# Sequential substitutions in a helical minibinder against an LprI-like N-terminal domain

Target, the lysozyme inhibitor LprI-like N-terminal domain-containing protein from Cyanophyceae: MKLRSTLQKAALISLPILGIVALPNLARGSSDKIAQISNCNNAQTTYEMRVCADRSYKAADKKLNQVYRQLKPKLGKSQQKKLVNAQLAWIQFRDKTCKFRSSFAAGGTLEPVLELGCLADVTEKRVKDLEGALEIVNNP

Starting binder, a minibinder of 94 residues: SEEKKELKEALKEFEKQLEEIREAGGLSDEEAKEALIEIIDQILEVLEEFMEDDPGTDWVAEHYMNFYFLKYEDNPKKRYKGFEKEIRELIKEL

Folding the sequences together gives this model.
Amino acid sequence: MKLRSTLQKAALISLPILGIVALPNLARGSSDKIAQISNCNNAQTTYEMRVCADRSYKAADKKLNQVYRQLKPKLGKSQQKKLVNAQLAWIQFRDKTCKFRSSFAAGGTLEPVLELGCLADVTEKRVKDLEGALEIVNNP
Amino acid sequence: SEEKKELKEALKEFEKQLEEIREAGGLSDEEAKEALIEIIDQILEVLEEFMEDDPGTDWVAEHYMNFYFLKYEDNPKKRYKGFEKEIRELIKEL
């Protein structure tokens, strides 16, 4: 039931802050080796590929945030509501489709590489969608 | 309104966790950011569950999007301030 889930999640975070910070994959893998990867066209290990895919995804998400924040205030209130709901649905689509696409690398170290690459690709396409909307609003 | 009360309690707990991260000695900016992202991801999941039950989700969906984009705010002060503003507004509306 949803109500128990809400309380359980709040309790889990409050107890294991040191455990959350010590999560092995994201916190430790990011610091030293990201600084040493300068050429993503020549990434050869799955670790290097994951770092580069993560970098692409984060750049695409930052760009999406910028376009969304430019577009939303230029819309009327009814249009803003439609944009917000569309974006929520798109986020759920992105996450689910990229889980599906990465499943083809079942159980291997390539799976997170494919997921992050998918997230980057789908997000870049969404940026272009919103840029199109922004162009329309700017050139009525 | 049992769902509203439970969401409000969860949000207050998340707000407390934010204060614990800020007050924790020895966390780097990167470590604090990662801890905040974990809290945000749980808030997003809780908001998704809340929105599934209510057809009038406009005000919740806006908070969802604002929390979502806070994960990618690079400035630590803006990230913290944005989280505080967002969670405070949500609690007030409940």

The modelled site on the target is mostly helical. One part is the N-terminal helix, where L3, L7, A10, I13 and I17 offer a greasy surface flanked by K2, R4 and K9. The other part is formed by helical segments carrying D61, K62, N65, Y68 and K72, and V84, L88, I91 and R94. The binder meets these surfaces with three helices, numbered 1 to 3 below, and a short loop after the third.

Every effect described here rests on how a structure prediction model rates the interface; the structures are computed too, and nothing is measured. Each candidate is compared with the template, meaning the best-ranked design up to that point.

## 1. D53R

The D53R variant shows essentially unchanged predicted binding to the target, so the template stays as it is. D53 lies on helix 2, where it packs against the target's K2 and forms a salt bridge with it. R53 makes only light contact with M1, K2 and L3. The charge reversal removes an attraction to K2, yet the prediction hardly responds, which suggests that this salt bridge contributes little.

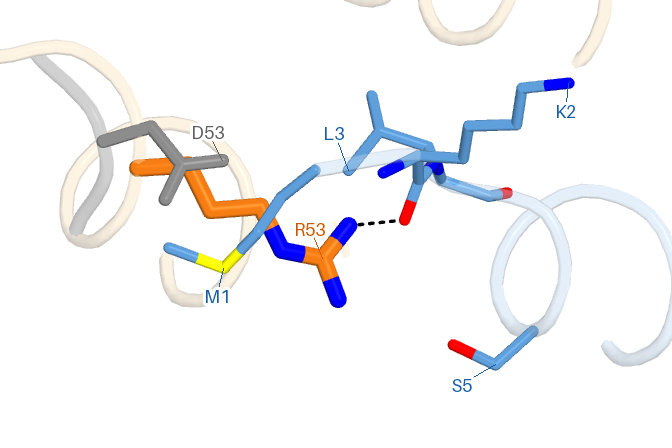
Close-up of D53R, with the old side chain in gray, the new one in orange and target residues M1, K2, L3 and S5 in blue. Each close-up shows one of several predicted models, with close polar atoms joined by dashes; only those that persist from model to model count as bonds in the text.

## 2. Q17V + I39W + A61W

For the Q17V + I39W + A61W variant, the interface with the target is predicted to bind worse, and the template is kept. On helix 1, Q17 hydrogen-bonds to the backbone of the target's A10 and packs on I13; a valine side chain cannot form that hydrogen bond. I39, on helix 2, has no steady contact to lose, while A61, on helix 3, lightly touches V84, N85 and L88. The variant's modelled pose is too uncertain to show new contacts, and the three effects cannot be separated.

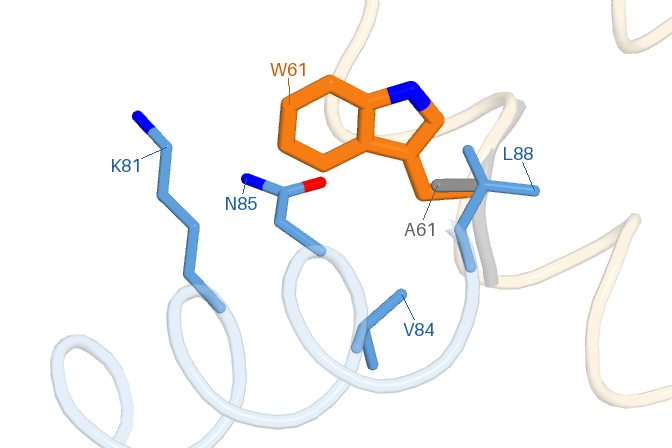
Close-up of A61W, with the variant laid onto the earlier design's pose near target residues K81, V84, N85 and L88.

## 3. Y68E

Should Y68E be made, recognition of the target is predicted to deteriorate; the template does not change. Y68 sits on helix 3, hydrogen-bonding to the target's D61 and R94 and packing on I91. Glutamate has no aromatic ring to cover I91, and its negative charge is likely to be unwelcome near D61. The model gives no reliable placement for E68, so this reading rests on the contacts of the tyrosine.

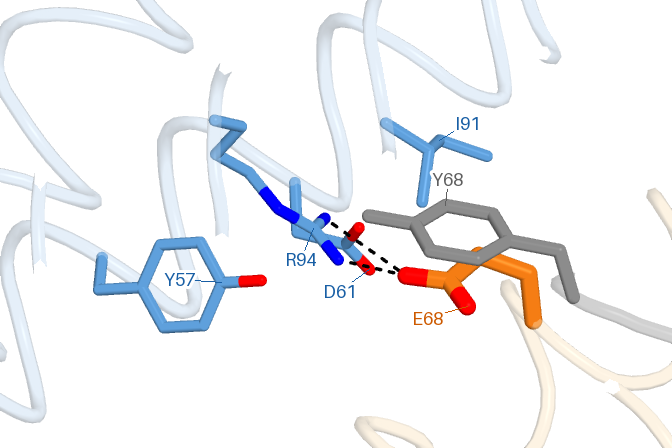
Close-up of Y68E with target residues Y57, D61, I91 and R94.

## 4. A61N

The entry for A61N lists its predicted effect on binding as close to null, and the substitution is not carried forward. A61, on helix 3, only grazes the target's V84, N85 and L88. N61 hydrogen-bonds to N85 and packs on L88, as its polar side chain allows. Elsewhere, however, Q17 loses its hydrogen bond to the backbone of A10 and its packing on I13, which may offset the local gain.

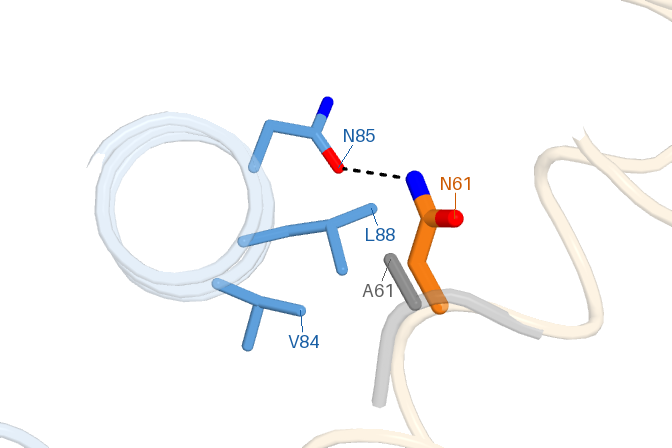
Close-up of A61N with target residues V84, N85 and L88.

## 5. E52N

In the computed model, E52N renders the binder about as sticky toward the target as before, and the template remains in place. E52, on helix 2, forms a salt bridge with the target's K2; the uncharged N52 has no steady contact. Nearby, E49 gains packing on L3 and T6, and F50 on L3, while E6 loses L3 and Q17 loses its hydrogen bond to the A10 backbone. The salt bridge appears dispensable here, perhaps because neighboring contacts rearrange.

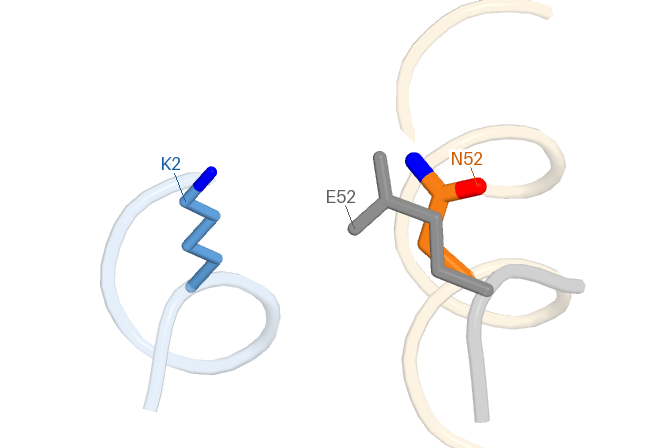
Close-up of E52N with target residue K2.

## 6. F69V

The F69V variant shows greatly improved predicted binding to the target and becomes the new template. F69, on helix 3, packs on the target's L64, N65 and Y68. V69 packs on N65, Y68 and R69, and the binder's M65 gains contact with Y68. A smaller hydrophobic side chain may suit this surface better than a bulky ring, but the modest shift in contacts does not fully explain so large an effect.

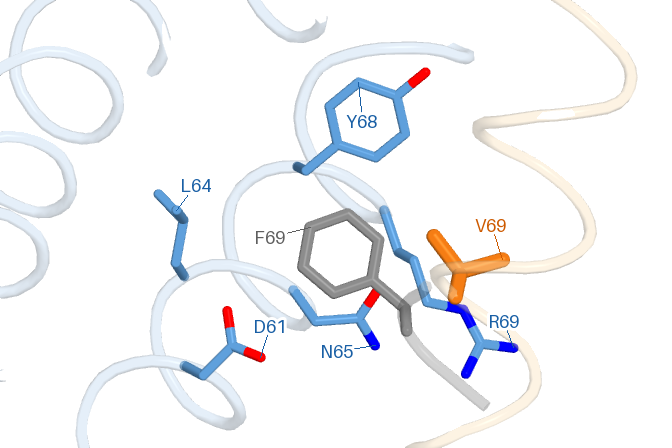
Close-up of F69V with target residues D61, L64, N65, Y68 and R69.

## 7. D53M + E62V

For the D53M + E62V variant, the interface with the target is predicted to bind far worse, and V69 continues in an otherwise unaltered template. On helix 2, D53 now only brushes M1 and L3, whereas M53 packs on L3. On helix 3, E62 forms a salt bridge with the target's K72, which V62 cannot replace; it lightly touches V84 instead. Loss of that charge pair may contribute, but the two substitutions are not tested apart.

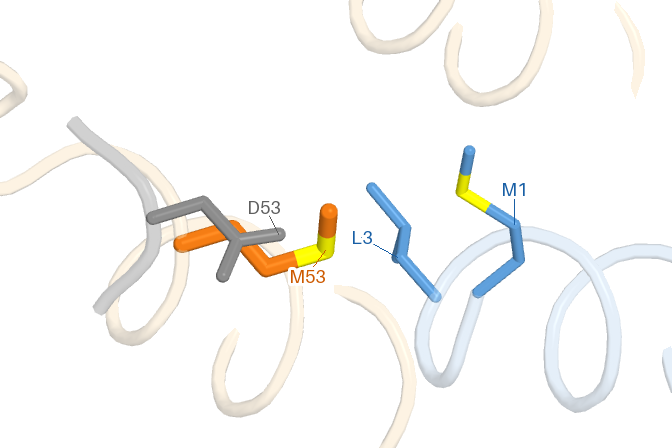
Close-up of D53M with target residues M1 and L3.

## 8. E52I + A61F + Y64M

Should E52I + A61F + Y64M be made, recognition of the target is predicted to deteriorate strongly, so the template is retained. E52 pairs with the target's K2, A61 lightly touches V84, N85 and L88, and Y64, also on helix 3, packs on L88. The new side chains have no dependable modelled position. Isoleucine cannot keep the salt bridge and methionine lacks tyrosine's ring, but the combination does not show which change matters.

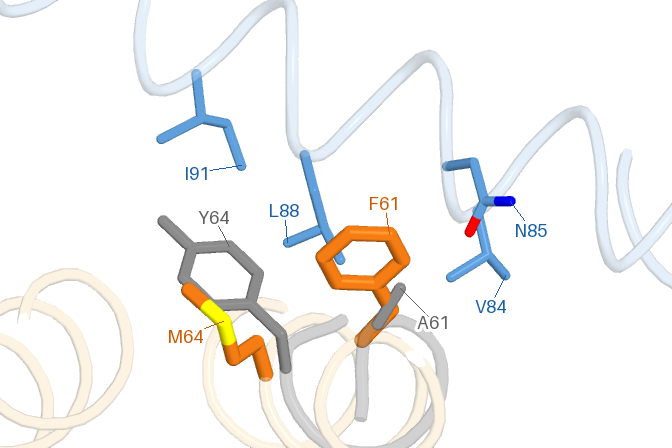
Close-up of A61F and Y64M, with target residues V84, N85, L88 and I91.

## 9. F14Q + Y64A

The entry for F14Q + Y64A lists its predicted effect on binding as strongly unfavorable, and the template stands. F14, on helix 1, packs on the target's A10; Q14 makes only slight contact with I13. A64 still reaches L88, though with a much smaller side chain. New contacts from E48 to Q92 and from M65 to V84 accompany the loss of Y68 packing on D61 and Y72 packing on K62. Removing two aromatic side chains probably costs hydrophobic contact, in shares that remain unknown.

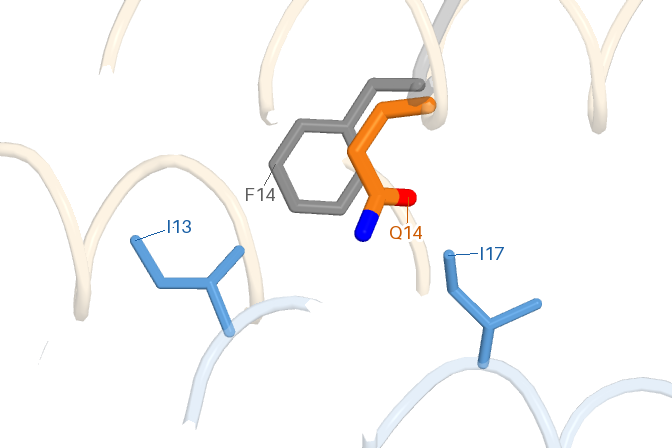
Close-up of F14Q, with the old binder laid onto the new pose beside target residues I13 and I17.

## 10. A35K + Y72T

In the computed model, A35K + Y72T renders the binder clearly stickier toward the target, and both substitutions enter the template. A35, on helix 2, lightly touches the target's I17, while K35 packs on I20. At the end of helix 3, Y72 hydrogen-bonds to D61 and packs on D61, K62 and N65; T72 keeps the packing on D61 and K62 and hydrogen-bonds to N65. A salt bridge also appears between the binder's E2 and the target's R4. Lysine's longer side chain may help cover I20, but the pair's benefit cannot be divided.

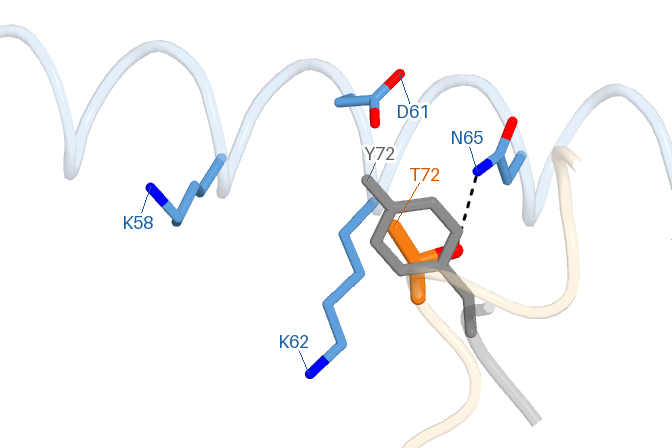
Close-up of Y72T with target residues K58, D61, K62 and N65.

## 11. D53Q

The D53Q variant shows nearly unchanged predicted binding to the target and does not replace the template. On helix 2, D53 makes slight contact with the target's K2 and L3; Q53 does the same and also grazes M1. The salt bridge between the binder's E2 and the target's R4 disappears. With so little contact before or after, a small response is unsurprising.

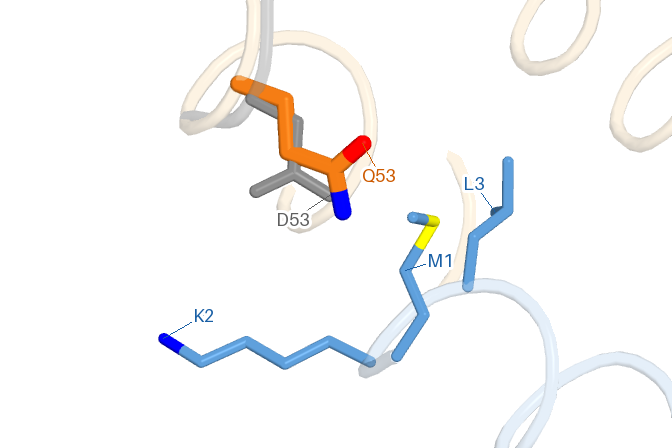
Close-up of D53Q with target residues M1, K2 and L3.

## 12. E3L

For the E3L variant, the interface with the target is predicted to bind about the same, and the template keeps E3. This residue lies near the start of helix 1 and packs on the target's L3. The binder's new L3 packs on the same target leucine. Greater hydrophobicity could favor that contact, but no clear advantage emerges.

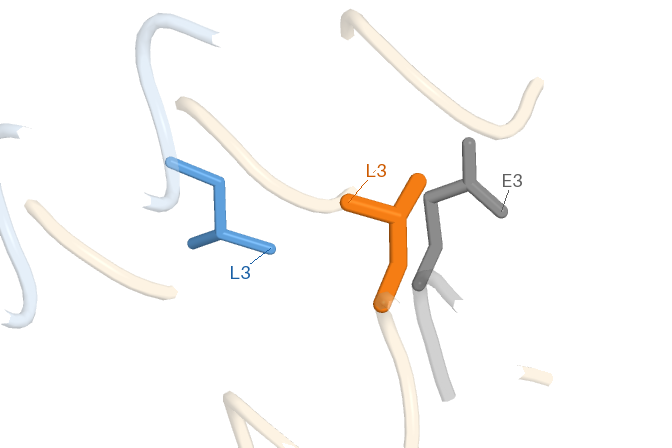
Close-up of E3L with target residue L3.

## 13. Q42K + E49T

Should Q42K + E49T be made, recognition of the target is predicted to continue nearly unaltered; neither substitution is adopted. Both residues are on helix 2. Q42 packs on the target's I13, and K42 adds S14. E49 packs on K2 and hydrogen-bonds to T6; T49 retains both interactions and also packs on L3 and T6. D53 gains a hydrogen bond to the L3 backbone, but V46 loses its packing on T6 and Y68 its packing on D61. These losses may balance the gains.

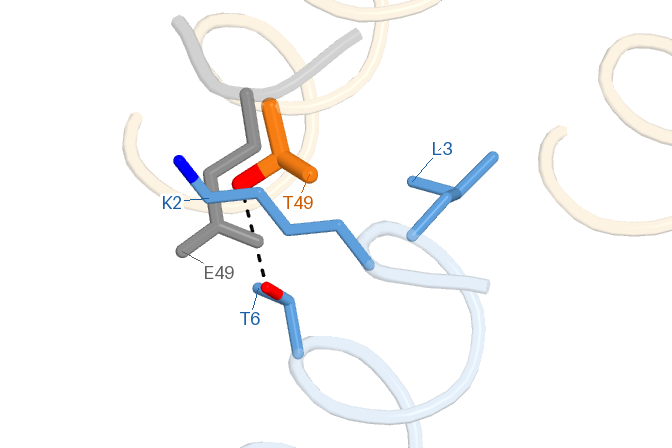
Close-up of E49T with target residues K2, L3 and T6.

## 14. K35F + M65T + Y68D

The entry for K35F + M65T + Y68D lists its predicted effect on binding as strongly unfavorable, and the template is unchanged. K35 packs on the target's I20. On helix 3, M65 packs on Y68, Q87, L88 and I91, while the binder's Y68 hydrogen-bonds to D61 and R94 and packs on D61, N65 and I91. The new contacts cannot be read with confidence. Aspartate probably places an unwelcome negative charge near D61, but the other two substitutions may also contribute.

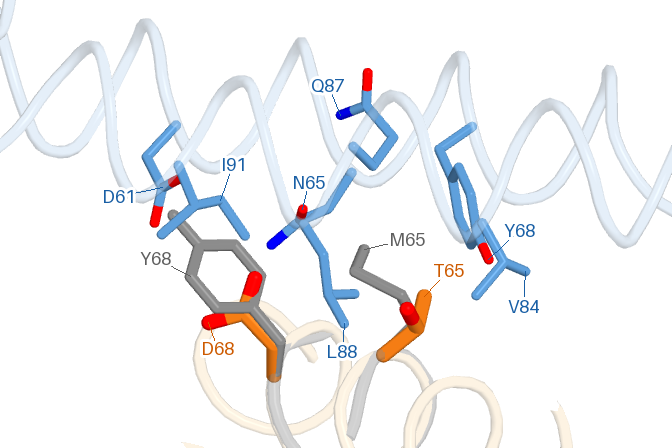
Close-up of M65T and Y68D, with the variant laid onto the earlier design's pose near target residues D61, N65, Y68, V84, Q87, L88 and I91.

## 15. E48L + E49T + D53Q

In the computed model, E48L + E49T + D53Q renders the binder clearly stickier toward the target, and all three substitutions join the template. They lie on helix 2. E48 has no steady contact, whereas L48 packs on the target's L88 and Q92. T49 adds packing on L3 and T6 while keeping its contacts with K2 and T6, and Q53 packs on K2 and L3 and hydrogen-bonds to the L3 backbone. D53Q alone has little effect, so the hydrophobic L48 is a plausible contributor, though it is never isolated.

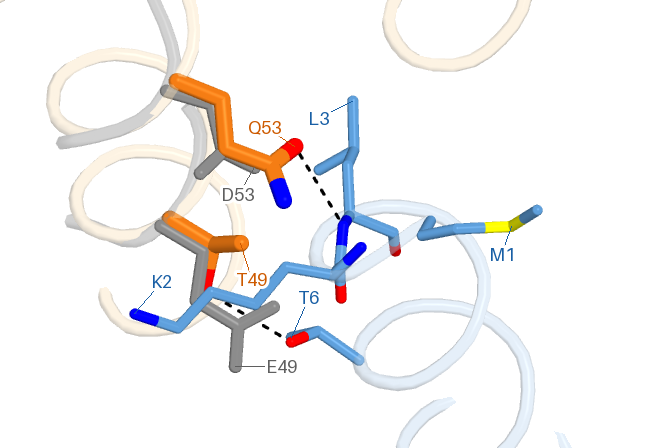
Close-up of E49T and D53Q with target residues M1, K2, L3 and T6.

## 16. A10L + K33R + Q42K

The A10L + K33R + Q42K variant shows almost unchanged predicted binding to the target, and the template is kept. The binder's A10, on helix 1, packs on the target's L7; L10 also reaches L3 and R4. On helix 2, residue 33 has no steady contact in either form. Q42 packs on the target's A10 and I13 and hydrogen-bonds to S14, whereas K42 packs only on L7. The added leucine contact may be offset by what Q42 gives up.

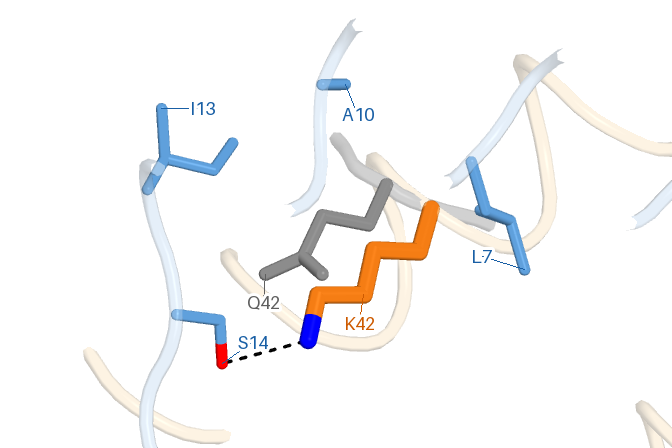
Close-up of Q42K with target residues L7, A10, I13 and S14.

## 17. E45A + H63Y

For the E45A + H63Y variant, the interface with the target is predicted to bind about as before, and neither substitution is adopted. E45, on helix 2, packs on the target's T6 and forms a salt bridge with K9; A45 only skims T6. Residue 63, on helix 3, has no steady contact as histidine or tyrosine. A new salt bridge from E2 to the target's R4 may compensate for the one lost, although L48 also loses its packing on L88.

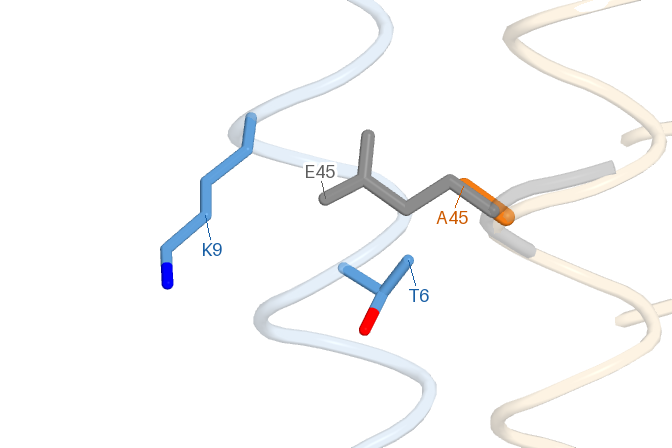
Close-up of E45A with target residues T6 and K9.

## Final design and what this target wants

The best-ranked design is the template from candidate 15, carrying A35K, E48L, E49T, D53Q, F69V and Y72T. It is predicted to bind far better than the starting design.

Final binder sequence: SEEKKELKEALKEFEKQLEEIREAGGLSDEEAKEKLIEIIDQILEVLLTFMEQDPGTDWVAEHYMNFYVLKTEDNPKKRYKGFEKEIRELIKEL

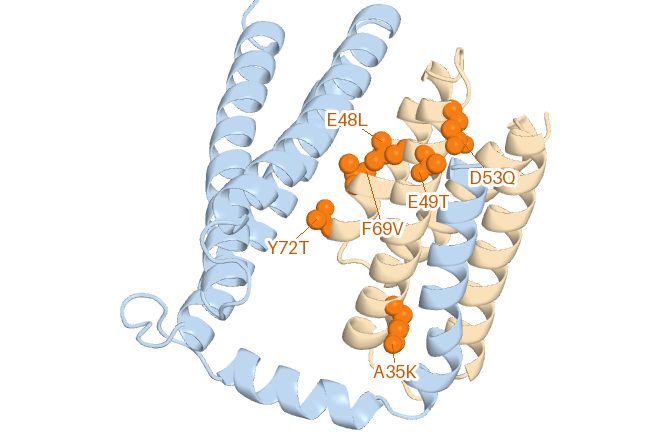
The whole final complex, with the target in pale blue, the binder in pale orange and the side chains that differ from the start as orange spheres.

The predictions favor a helix 3 that presents Y68 to D61, R94 and I91, with Y64 and M65 covering the hydrophobic surface around L88 and I91. An acidic side chain at 68 is best avoided: glutamate alone is unfavorable, and aspartate appears in a strongly unfavorable combination. Position 69 favors compact valine over phenylalanine, the clearest single-residue lesson here. Threonine at 72 fits beside N65, but its benefit is not separated from that of K35, which packs on I20.

On helix 2, the predictions favor a hydrophobic residue at 48 facing L88, together with T49 and Q53 near K2, L3 and T6, though only as a set. On helix 1, keeping F14 against A10 and Q17 near the polar edge of the N-terminal helix is prudent; their replacements appear only in unfavorable combinations.

Charge pairs deserve individual judgment. Losing E52's bridge to K2 changes little, as does losing E45's bridge to K9 alongside H63Y, whereas losing E62's bridge to K72 accompanies a large predicted decline in a double substitution. Position 61 tolerates asparagine, while large aromatic residues there occur only in unfavorable combinations, leaving their own effect unresolved.